Antibody designs against the flagellar brake protein YcgR

The target was YcgR from Marinobacter, a flagellar brake protein that binds c-di-GMP; the sequence used may represent just one domain. The site comprised several strands and their adjoining loops, including both ends of the chain.

Target sequence: MQVNAGIQITDSSGETFTGTCIDLSATGMQLLVDRPMEVGATLSTRMDSADAQVAALETECEVMRCQQQDDGYLLGVNITRLAQ

Starting antibody Fv: VH: EVQLQQSGPELVQPGASVKISCKTSGYNFTRLIIHWVKQSHGKSLEWIGGIIPLYGLASYKQSFKDKATLTVDKSSSTAYMELNSLTSEDSAVYYCATDGLLYWGQGTLVTVSA VL: DILLTQSPAILSVSPGERVSFSCRASQSVGTSLHWFQQRINGSPRLLIEYANRLASGIPSRFSGSGSGTDFTLTINSVESEDIADYYCQQHTGYGITFGSGTKLEIK

Backbone model:
């Protein structure tokens, strides 16, 4: 599913930054970010809903690929679990 | 701990449809992903698809896009899989499982009679 | 799709022996390779996640190794309760695939 929405990303060091979720599926996401990330890196993500009564989608992910683009880095990540 | 209780075995005729249920308990249903897996007799496991209940977002393996339909009912914490246009090749045990494939249902045997 | 090839199809060993299961991926999956046990009439059970991380409640006689395309599951000393089918499973973004399986038998 094409989403094209802002997403908060937290890396294993605890640094939080913003990217764009390009698409979302039950198994993974494509994320556009402003920095490269290593394959195998783990991420936590949060994508808020505009509707306050709909919970944010919070995930734990692993980076599977990282491809440089003209406007940043396109990450393919697999969703390992939804965050508790 | 998450528990997944699937509906009972189905004996169906070719060309029919079947809807398998997967009722979850022990965790917030909207914080799960529900995956579905097929296992034909004497064969490996095959991922069919998964659904994010929070969004009602289903994703399918390409070979199952025209065979399976995944839905949820948030009010009953239940996921469903409907299989259409059944043939003998659809005879299998079908499992639901949570994200990371950590918790599994007991399986639902579907037998398509000749 | 990423194909996972398990070999051999059947392993037959005596109790107490060390046994290893092989899984090869058609392209690199990094360390996103997981192992499952399925006893007769049972549901799959997660043994190892991320190539070498033992899942909660799994006996320490199970271990995993590998990265990229070649992965190994090892049981240091086989017990009768280990009679089962064993599957590797990968998750790389767009899908989930399972290996062909290896049946463990006790002589």
């Amino acid at each position: 599913m094409q989403v094209n929405a802002g997403i908060q990303i937290t890396d294993s060091s605890g640094e939080t930054f913003t990217g764009t979720c390009i698409d979302l599926s039950a198994t993974g996401m494509q994320l556009l970010v402003d920095r490269p990330m290593e394959v195998g890196a783990t991420l936590s993500t949060r994508m808020d809903s505009a509707d306050a009564q709909v919970a944010a989608l919070e995930t734990e992910c692993e980076v599977m690929r990282c491809q440089q683009q003209d406007d940043g880095y396109l990450l393919g990540v697999n969703i390992t679990r939804l965050a508790q | 701990e998450v528990q997944l209780q699937q509906s009972g075995p189905e004996l169906v005729q070719p060309g029919a449809s079947v809807k398998i249920s997967c009722k979850t308990s022990g965790y917030n249903f909207t914080r799960l992903i529900i995956h579905w897996v097929k296992q034909s007799h004497g064969k490996s496991l095959e991922w069919i698809g998964g659904i994010i209940p929070l969004y009602g977002l289903a994703s399918y393996k390409q070979s199952f896009k025209d065979k399976a339909t995944l839905t949820v009912d948030k009010s009953s914490s239940t996921a469903y899989m409907e299989l259409n246009s059944l043939t003998s090749e659809d005879s299998a045990v079908y499992y639901c499982a949570t994200d990371g494939l950590l918790y599994w249902g007991q399986g639902t045997l579907v037998t398509v009679s000749a | 799709d990423i194909l996972l090839t398990q070999s051999p199809a059947i392993l037959s060993v005596s109790p107490g022996e060390r046994v290893s299961f092989s899984c090869r991926a058609s392209q690199s999956v990094g360390t996103s390779l997981h192992w499952f046990q399925q006893r007769i009439n049972g549901s799959p059970r997660l043994l190892i996640e991320y190539a070498n991380r033992l899942a909660s409640g799994i006996p320490s006689r199970f271990s995993g190794s590998g990265s990229g395309t070649d992965f190994t599951l090892t049981i240091n000393s086989v017990e009768s309760e280990d009679i089962a089918d064993y599957y590797c499973q990968q998750h790389t973004g767009y899908g989930i695939t399972f290996g062909s399986g290896t049946k463990l038998e006790i002589k």

All structures and effects on binding came from computer modelling, and none was measured. Numbering is sequential along each chain. Antibody residues are marked heavy or light, and residues without a chain name belong to the target.

At the start, the heavy chain lay against Leu24, Ala26, Leu57 and Leu82, while the light chain met Thr27, Glu62, Met64 and Asn78. This antibody was the first template, meaning the best design so far, on which new swaps were made and against which they were judged.

The first design changed heavy tyrosine 27 to serine and heavy aspartate 99 to valine, and was computed to be unfavorable. In CDR-H1, the serine lost the tyrosine's contact with Gln84. In CDR-H3, the valine packed against Ile79, Arg81 and Leu82 but could not make the aspartate's hydrogen bond to the Leu82 backbone. A backbone bond between heavy Gly100 and Thr80 also disappeared, so the added packing may not have repaid the lost polar contacts.

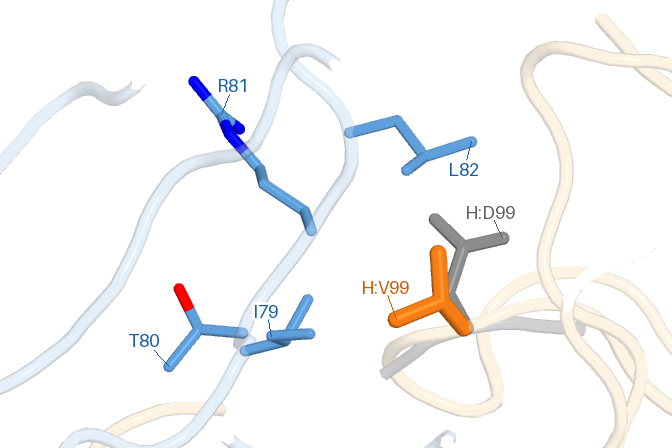
Heavy aspartate 99 to valine beside target Ile79, Arg81 and Leu82, with the old side chain gray, the new one orange and target residues blue. The close-ups each come from a single predicted structure, whose polar contacts are dashed; the text goes by what most predictions agree on, which may be fewer bonds.

Heavy arginine 31 to leucine, aspartate 99 to threonine and glycine 100 to lysine were combined with light histidine 91 to lysine. The set was computed to be unfavorable. Heavy Leu31 traded a salt bridge with Glu58 for packing on Leu82 through Gln84. Heavy Thr99 and Lys100 lacked their predecessors' hydrogen bonds to Leu82 and Thr80, and light Lys91 bonded to the backbone of Ile79 instead of Thr27. Both designs that replaced heavy Asp99 had lost the same two CDR-H3 bonds, a possible shared cost.

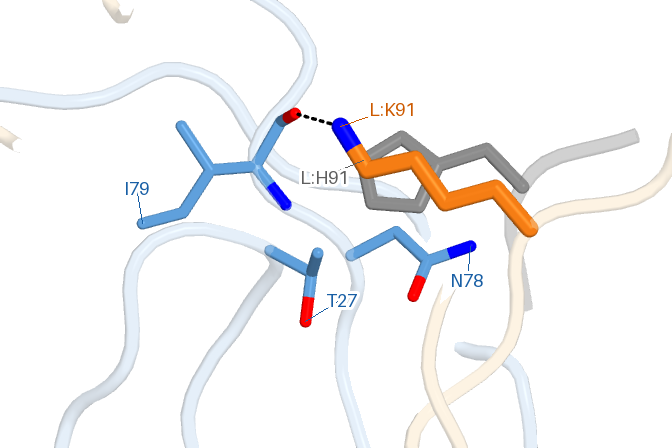
Light histidine 91 to lysine, with target Thr27, Asn78 and Ile79.

Swapping heavy tyrosine 55 to leucine and light histidine 91 to methionine was computed to be favorable, and this became the template. The CDR-H2 leucine kept contact with Leu57 but let go of Leu24 and Met47. The CDR-L3 methionine gave up a hydrogen bond to Thr27 while retaining the packing on Thr27 and Asn78 and the backbone bond to Asn78. A flexible, nonpolar side chain may fit well there, though the contacts did not explain the gain.

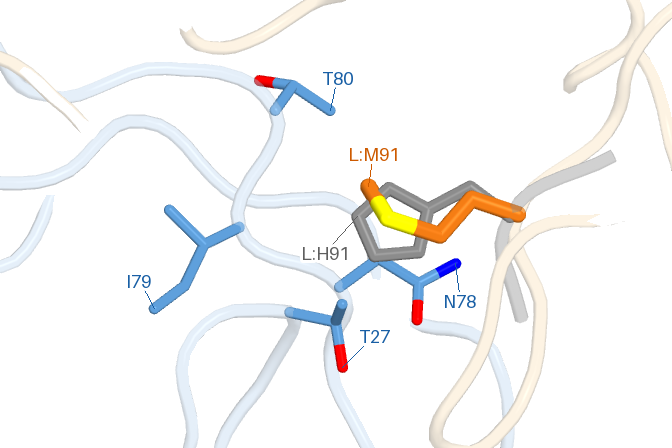
Light histidine 91 to methionine, with target Thr27, Asn78, Ile79 and Thr80.

Heavy isoleucine 33 to leucine and serine 59 to asparagine came with light threonine 31 to histidine and threonine 92 to leucine. Together they were computed to be strongly unfavorable. Heavy Leu33 added Ala26 to its contacts with Ile79 and Leu82, heavy Asn59 kept the hydrogen bond to Ala26, and light Leu92 still lay on Met64. Light His31 lost only a faint contact with Glu62. Nothing here accounted for so large a setback.

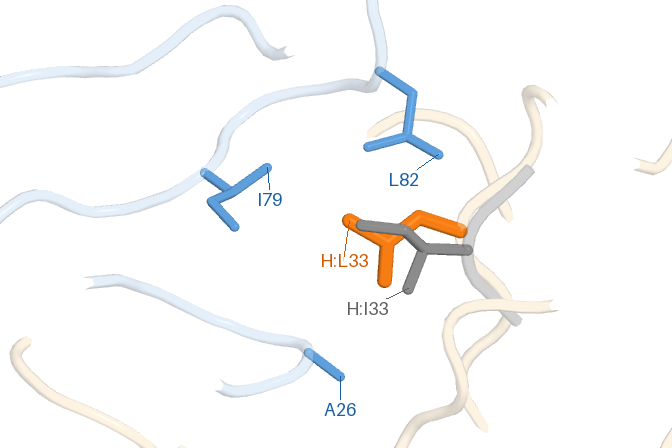
Heavy isoleucine 33 to leucine, with target Ala26, Ile79 and Leu82.

Heavy glycine 100 to arginine with light serine 32 to tryptophan was computed to be about neutral, and the template stayed. The arginine packed on Thr80, which the glycine had only grazed. The CDR-L1 tryptophan spread beyond Met64 onto Val39, Gly40, Glu62 and Val63, and hydrogen-bonded to Glu62. There seemed to be room for bulk, but the broader contact brought no net benefit.

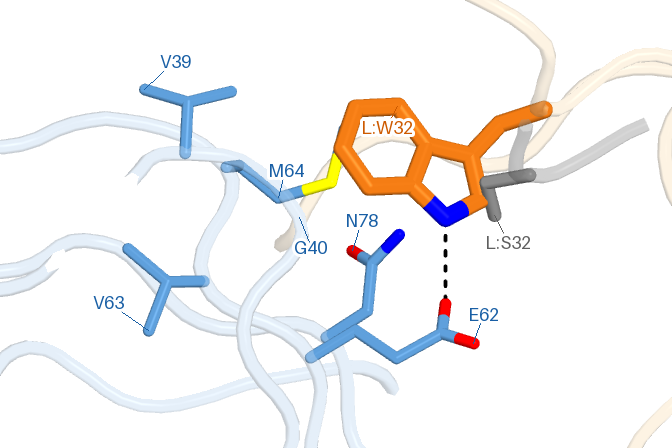
Light serine 32 to tryptophan, with target Val39, Gly40, Glu62 and Met64.

Another design joined heavy arginine 31 to tyrosine, leucine 54 to methionine and leucine 57 to isoleucine with light methionine 91 to glutamate. It was computed to be unfavorable. Heavy Tyr31 lay on Ala83 and Gln84 without the arginine's hydrogen bond to the Gln84 backbone. Heavy Met54 loosened from Leu57, heavy Ile57 lost Ser25, and light Glu91 stopped packing on Thr27 and Asn78. With the earlier lysine, this hinted that charge might suit light 91 poorly, although neither swap was isolated.

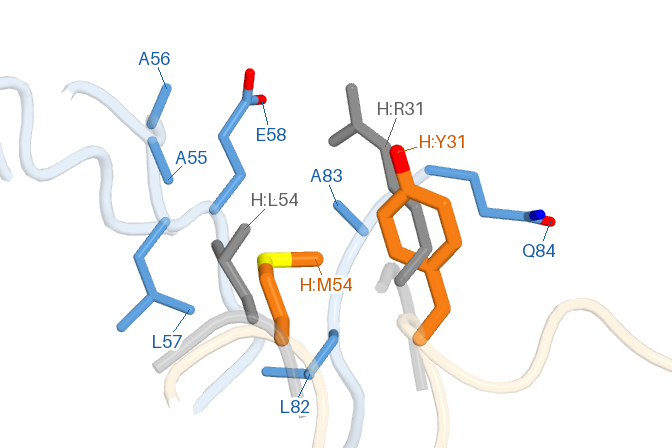
Heavy arginine 31 to tyrosine and leucine 54 to methionine, with target Leu57, Glu58, Ala83 and Gln84.

In CDR-L3, light threonine 92 to aspartate and glycine 93 to glutamate were computed to be strongly favorable, and both entered the template. The threonine had packed on Met64, and the glycine had hardly reached the target. Now both acids formed salt bridges with Arg65, while light Asp92 kept Met64 and light Glu93 packed on Gly28 and Gly76. The loop's backbone gained hydrogen bonds to Ser25 and Thr27, and light Gln27 bonded to Arg65. Charge pairing and a better-seated loop probably both contributed.

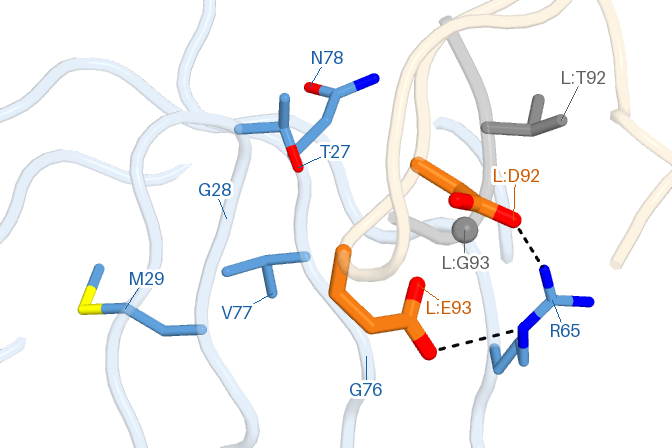
Light threonine 92 to aspartate and glycine 93 to glutamate, with target Thr27, Gly28, Arg65 and Gly76.

The next design changed heavy arginine 31 to leucine, proline 53 to valine, glycine 100 to threonine and leucine 102 to aspartate. Computed to be favorable, it became the template. Heavy Leu31 kept Gln84 but dropped a hydrogen bond to the Ala83 backbone, and heavy Thr100 settled on Thr80. Heavy positions 53 and 102 had no lasting target contact before or after. Heavy Ile52 gained Leu82, and heavy Leu54 moved there from Leu57. This hydrophobic cluster may explain the gain, but no one swap could be credited, and heavy Leu31 had also appeared in an unfavorable design.

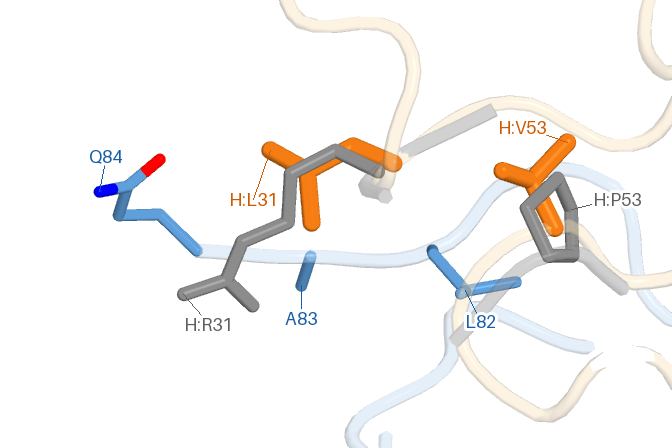
Heavy arginine 31 to leucine and proline 53 to valine, with target Leu82, Ala83 and Gln84.

Heavy glycine 50 to leucine and light glutamine 27 to glutamate were computed to be strongly unfavorable. The leucine pressed on Ala26, which the glycine had only brushed, and the antibody shifted, parting heavy Trp47 from Thr27 and heavy Leu57 from Met1. Crowding was a plausible cause. Despite its complementary charge, the glutamate lost the glutamine's hydrogen bond to Arg65 and formed no salt bridge.

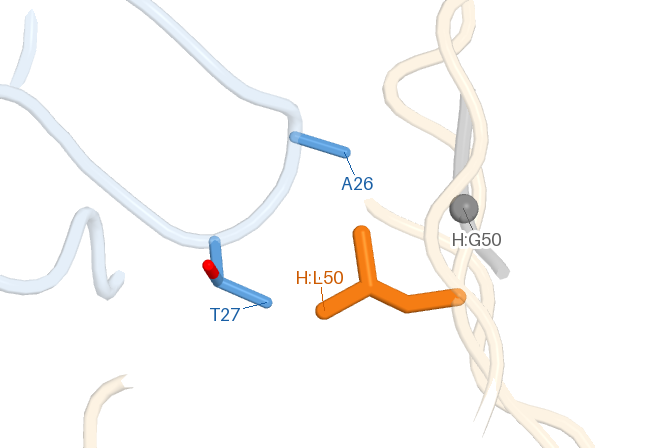
Heavy glycine 50 to leucine, with target Ala26 and Thr27.

For heavy leucine 31 to isoleucine with heavy serine 59 to leucine, the computed effect was strongly unfavorable. The isoleucine still met Gln84. Heavy Leu59 packed on Ser25 and Ala26 but had no hydroxyl to bond with the Ala26 backbone, and light Met91 lost its backbone bond to Asn78. A bulky nonpolar group against the target's backbone may have been costly.

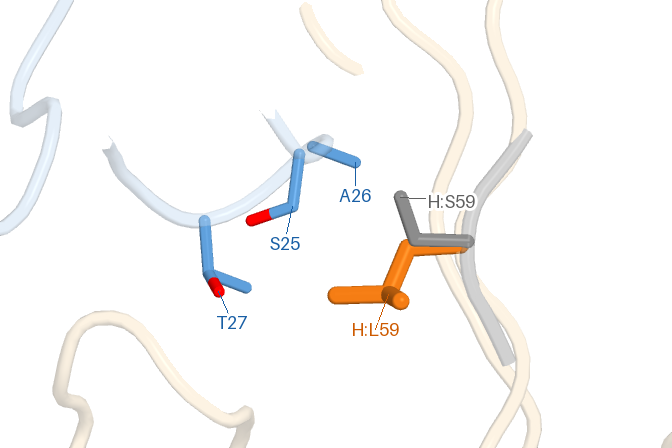
Heavy serine 59 to leucine, with target Ser25, Ala26 and Thr27.

The same positions were revisited with heavy leucine 31 to tryptophan and serine 59 to glutamate, a pair computed to be unfavorable. The large ring gained nothing beyond Gln84, and the glutamate kept Ser25 but lost the bond to Ala26. Since asparagine had kept that bond in another unfavorable design, serine's small size may matter as well as its hydroxyl.

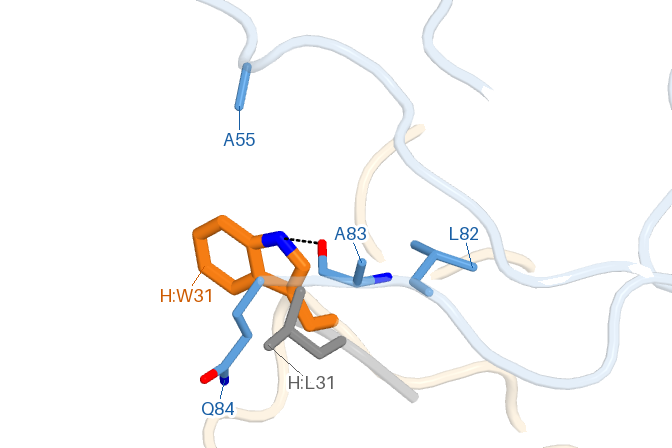
Heavy leucine 31 to tryptophan, with target Ala55, Leu82, Ala83 and Gln84.

Heavy leucine 57 to methionine and light glycine 30 to serine made little computed difference and were not kept. The methionine preserved the packing on Met1 and Leu24 and added Ser25, while the serine stayed at the fringe, near Val39 and Gly40. Heavy Ile52 lost Leu82 without a net penalty, so that contact alone did not appear decisive.

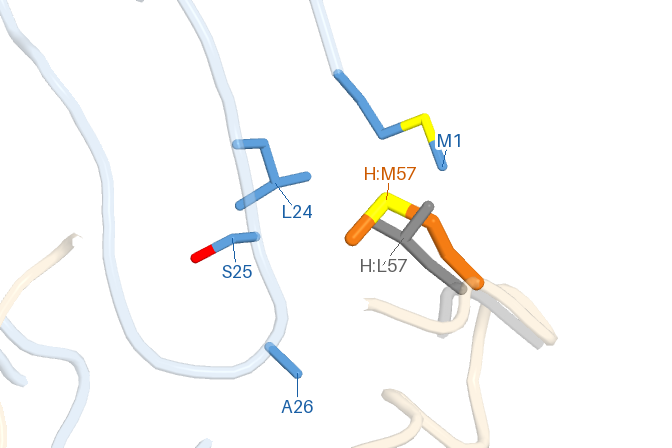
Heavy leucine 57 to methionine, with target Met1, Leu24, Ser25 and Ala26.

Changing heavy leucine 31 to glycine and isoleucine 33 to valine was computed to be unfavorable. The glycine gave up the packing on Gln84, and the shorter valine held Ala26 and Leu82 but no longer reached Ile79. Heavy Ile52 and Leu54 also left Leu82, suggesting that this hydrophobic patch was now underfilled.

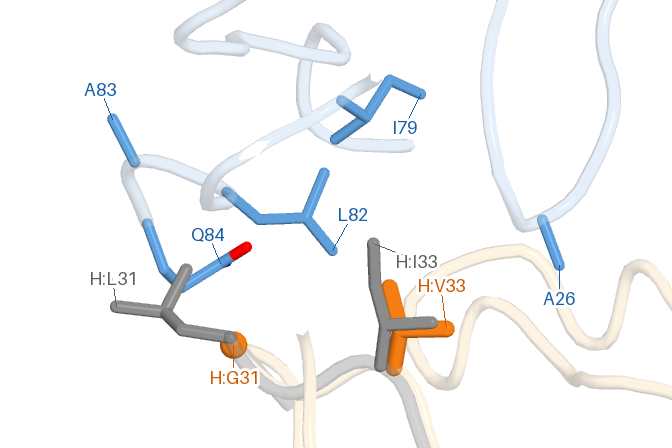
Heavy leucine 31 to glycine and isoleucine 33 to valine, with target Ala26, Ile79, Leu82 and Gln84.

In CDR-H2, heavy isoleucine 51 to proline and leucine 54 to isoleucine were computed to be strongly unfavorable. The proline lost a slight contact with Ala26, and the new isoleucine left Leu82 and only skimmed Leu57. Heavy Ile52 lost Leu82 and heavy Leu57 lost Leu24. Proline restricts the backbone and isoleucine branches close to it, so either could have distorted the loop.

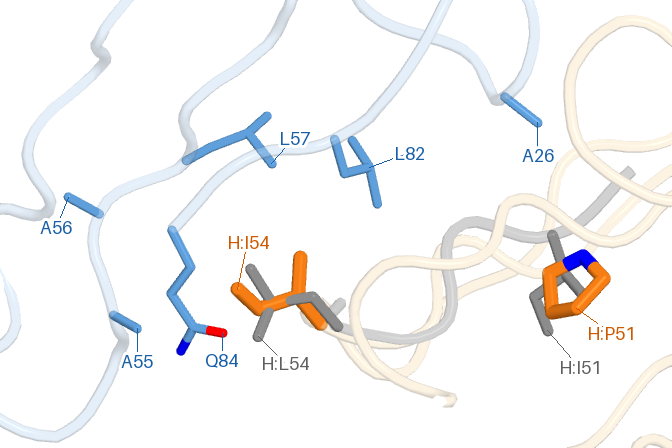
Heavy isoleucine 51 to proline and leucine 54 to isoleucine, with target Ala26, Leu57 and Leu82.

Heavy leucine 31 to valine was paired with light tyrosine 94 to leucine, and the result was computed to be strongly unfavorable. The valine kept Gln84, but the leucine made only glancing contact with Arg65, where the tyrosine had packed. An aromatic ring can lie along an arginine and may have steadied it beside the two acids. Heavy Ile33 also lost Ile79 and Leu82, so the cost may have been spread across both chains.

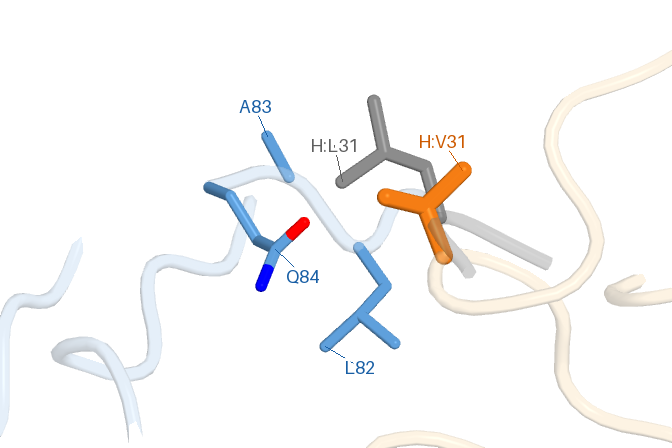
Heavy leucine 31 to valine, with target Leu82, Ala83 and Gln84.

A design with heavy tyrosine 27 to phenylalanine, threonine 30 to lysine, isoleucine 51 to leucine and leucine 57 to valine was computed to be unfavorable. The first two swaps removed faint contacts around Leu82, and heavy Leu51 stayed just within reach of Ala26. Heavy Val57 kept Met1 but lost Leu24, perhaps being too short where leucine and methionine had reached both. Light Met91 also lost its backbone bond to Asn78.

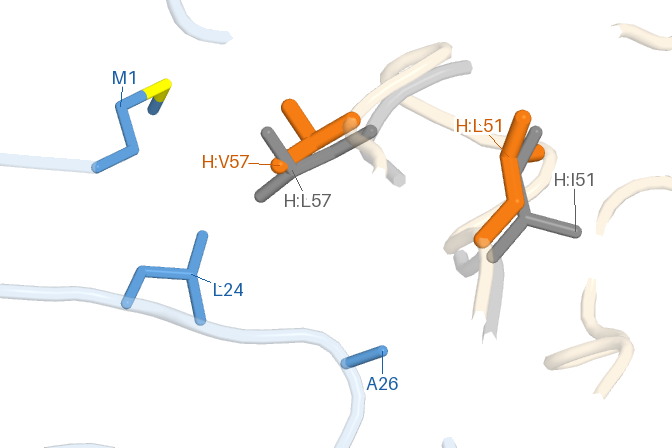
Heavy isoleucine 51 to leucine and leucine 57 to valine, with target Met1, Leu24 and Ala26.

Light tyrosine 50 to arginine with light glutamine 90 to lysine was computed to be roughly neutral, leaving the template unchanged. In CDR-L2, the arginine replaced packing on Glu62 with a salt bridge to it and a hydrogen bond to the Gly40 backbone. The lysine remained marginal to Met64, and light Val29 and Ser32 lost their packing there. The new charge pair may only have offset the lost packing and the cost of shedding water.

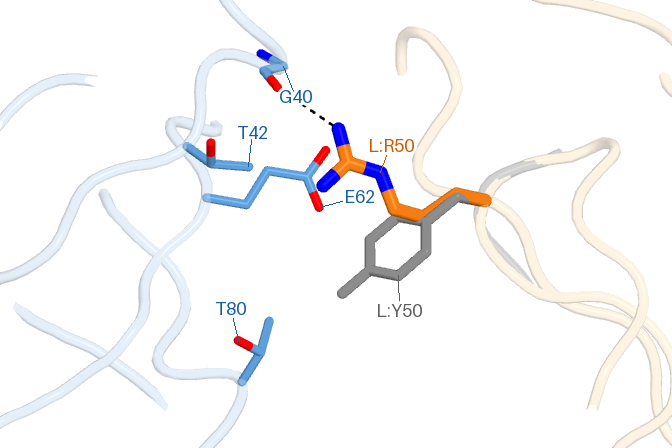
Light tyrosine 50 to arginine, with target Gly40, Thr42, Glu62 and Thr80.

The best design overall carried heavy Leu31, Val53, Leu55, Thr100 and Asp102 with light Met91, Asp92 and Glu93. It was computed to be strongly favorable relative to the start, and its interface was predicted with confidence.

Its sequence: VH: EVQLQQSGPELVQPGASVKISCKTSGYNFTLLIIHWVKQSHGKSLEWIGGIIVLLGLASYKQSFKDKATLTVDKSSSTAYMELNSLTSEDSAVYYCATDTLDYWGQGTLVTVSA VL: DILLTQSPAILSVSPGERVSFSCRASQSVGTSLHWFQQRINGSPRLLIEYANRLASGIPSRFSGSGSGTDFTLTINSVESEDIADYYCQQMDEYGITFGSGTKLEIK

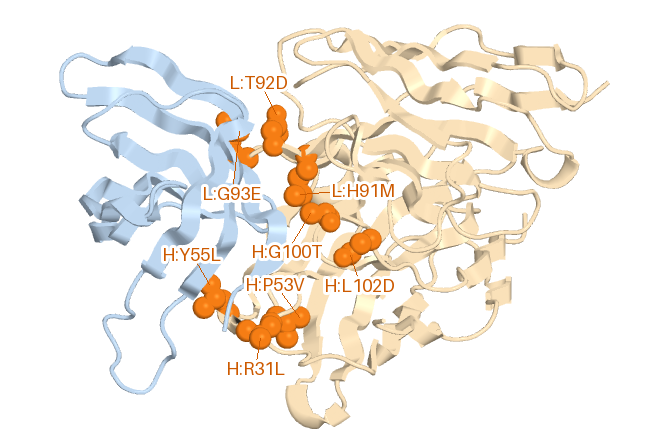
The whole final complex, with the target pale blue, the antibody pale orange and side chains that differ from the start as orange spheres.

The predictions most clearly favored acidic side chains at light 92 and 93 facing Arg65, with the CDR-L3 backbone bonded to Ser25, Thr27 and Asn78. Around them, they favored an uncharged methionine at light 91, a hydrogen-bonding glutamine at light 27 and an aromatic ring at light 94. On the heavy chain, the preferred arrangement put aliphatic side chains at 31, 33, 52, 54, 55 and 57 against Gln84, Leu82, Ile79, Leu57, Leu24 and Met1. It also kept a small glycine at 50 and a hydrogen-bonding serine at 59 beside Ala26, with threonine at 100 against Thr80.

The predictions argued against bulk at heavy 50 or 59, shorter side chains at heavy 33 or 57, proline at heavy 51 and replacing heavy Asp99. Extra contacts around Glu62 brought no computed gain. Because every design combined swaps, these preferences remain inferences about individual positions.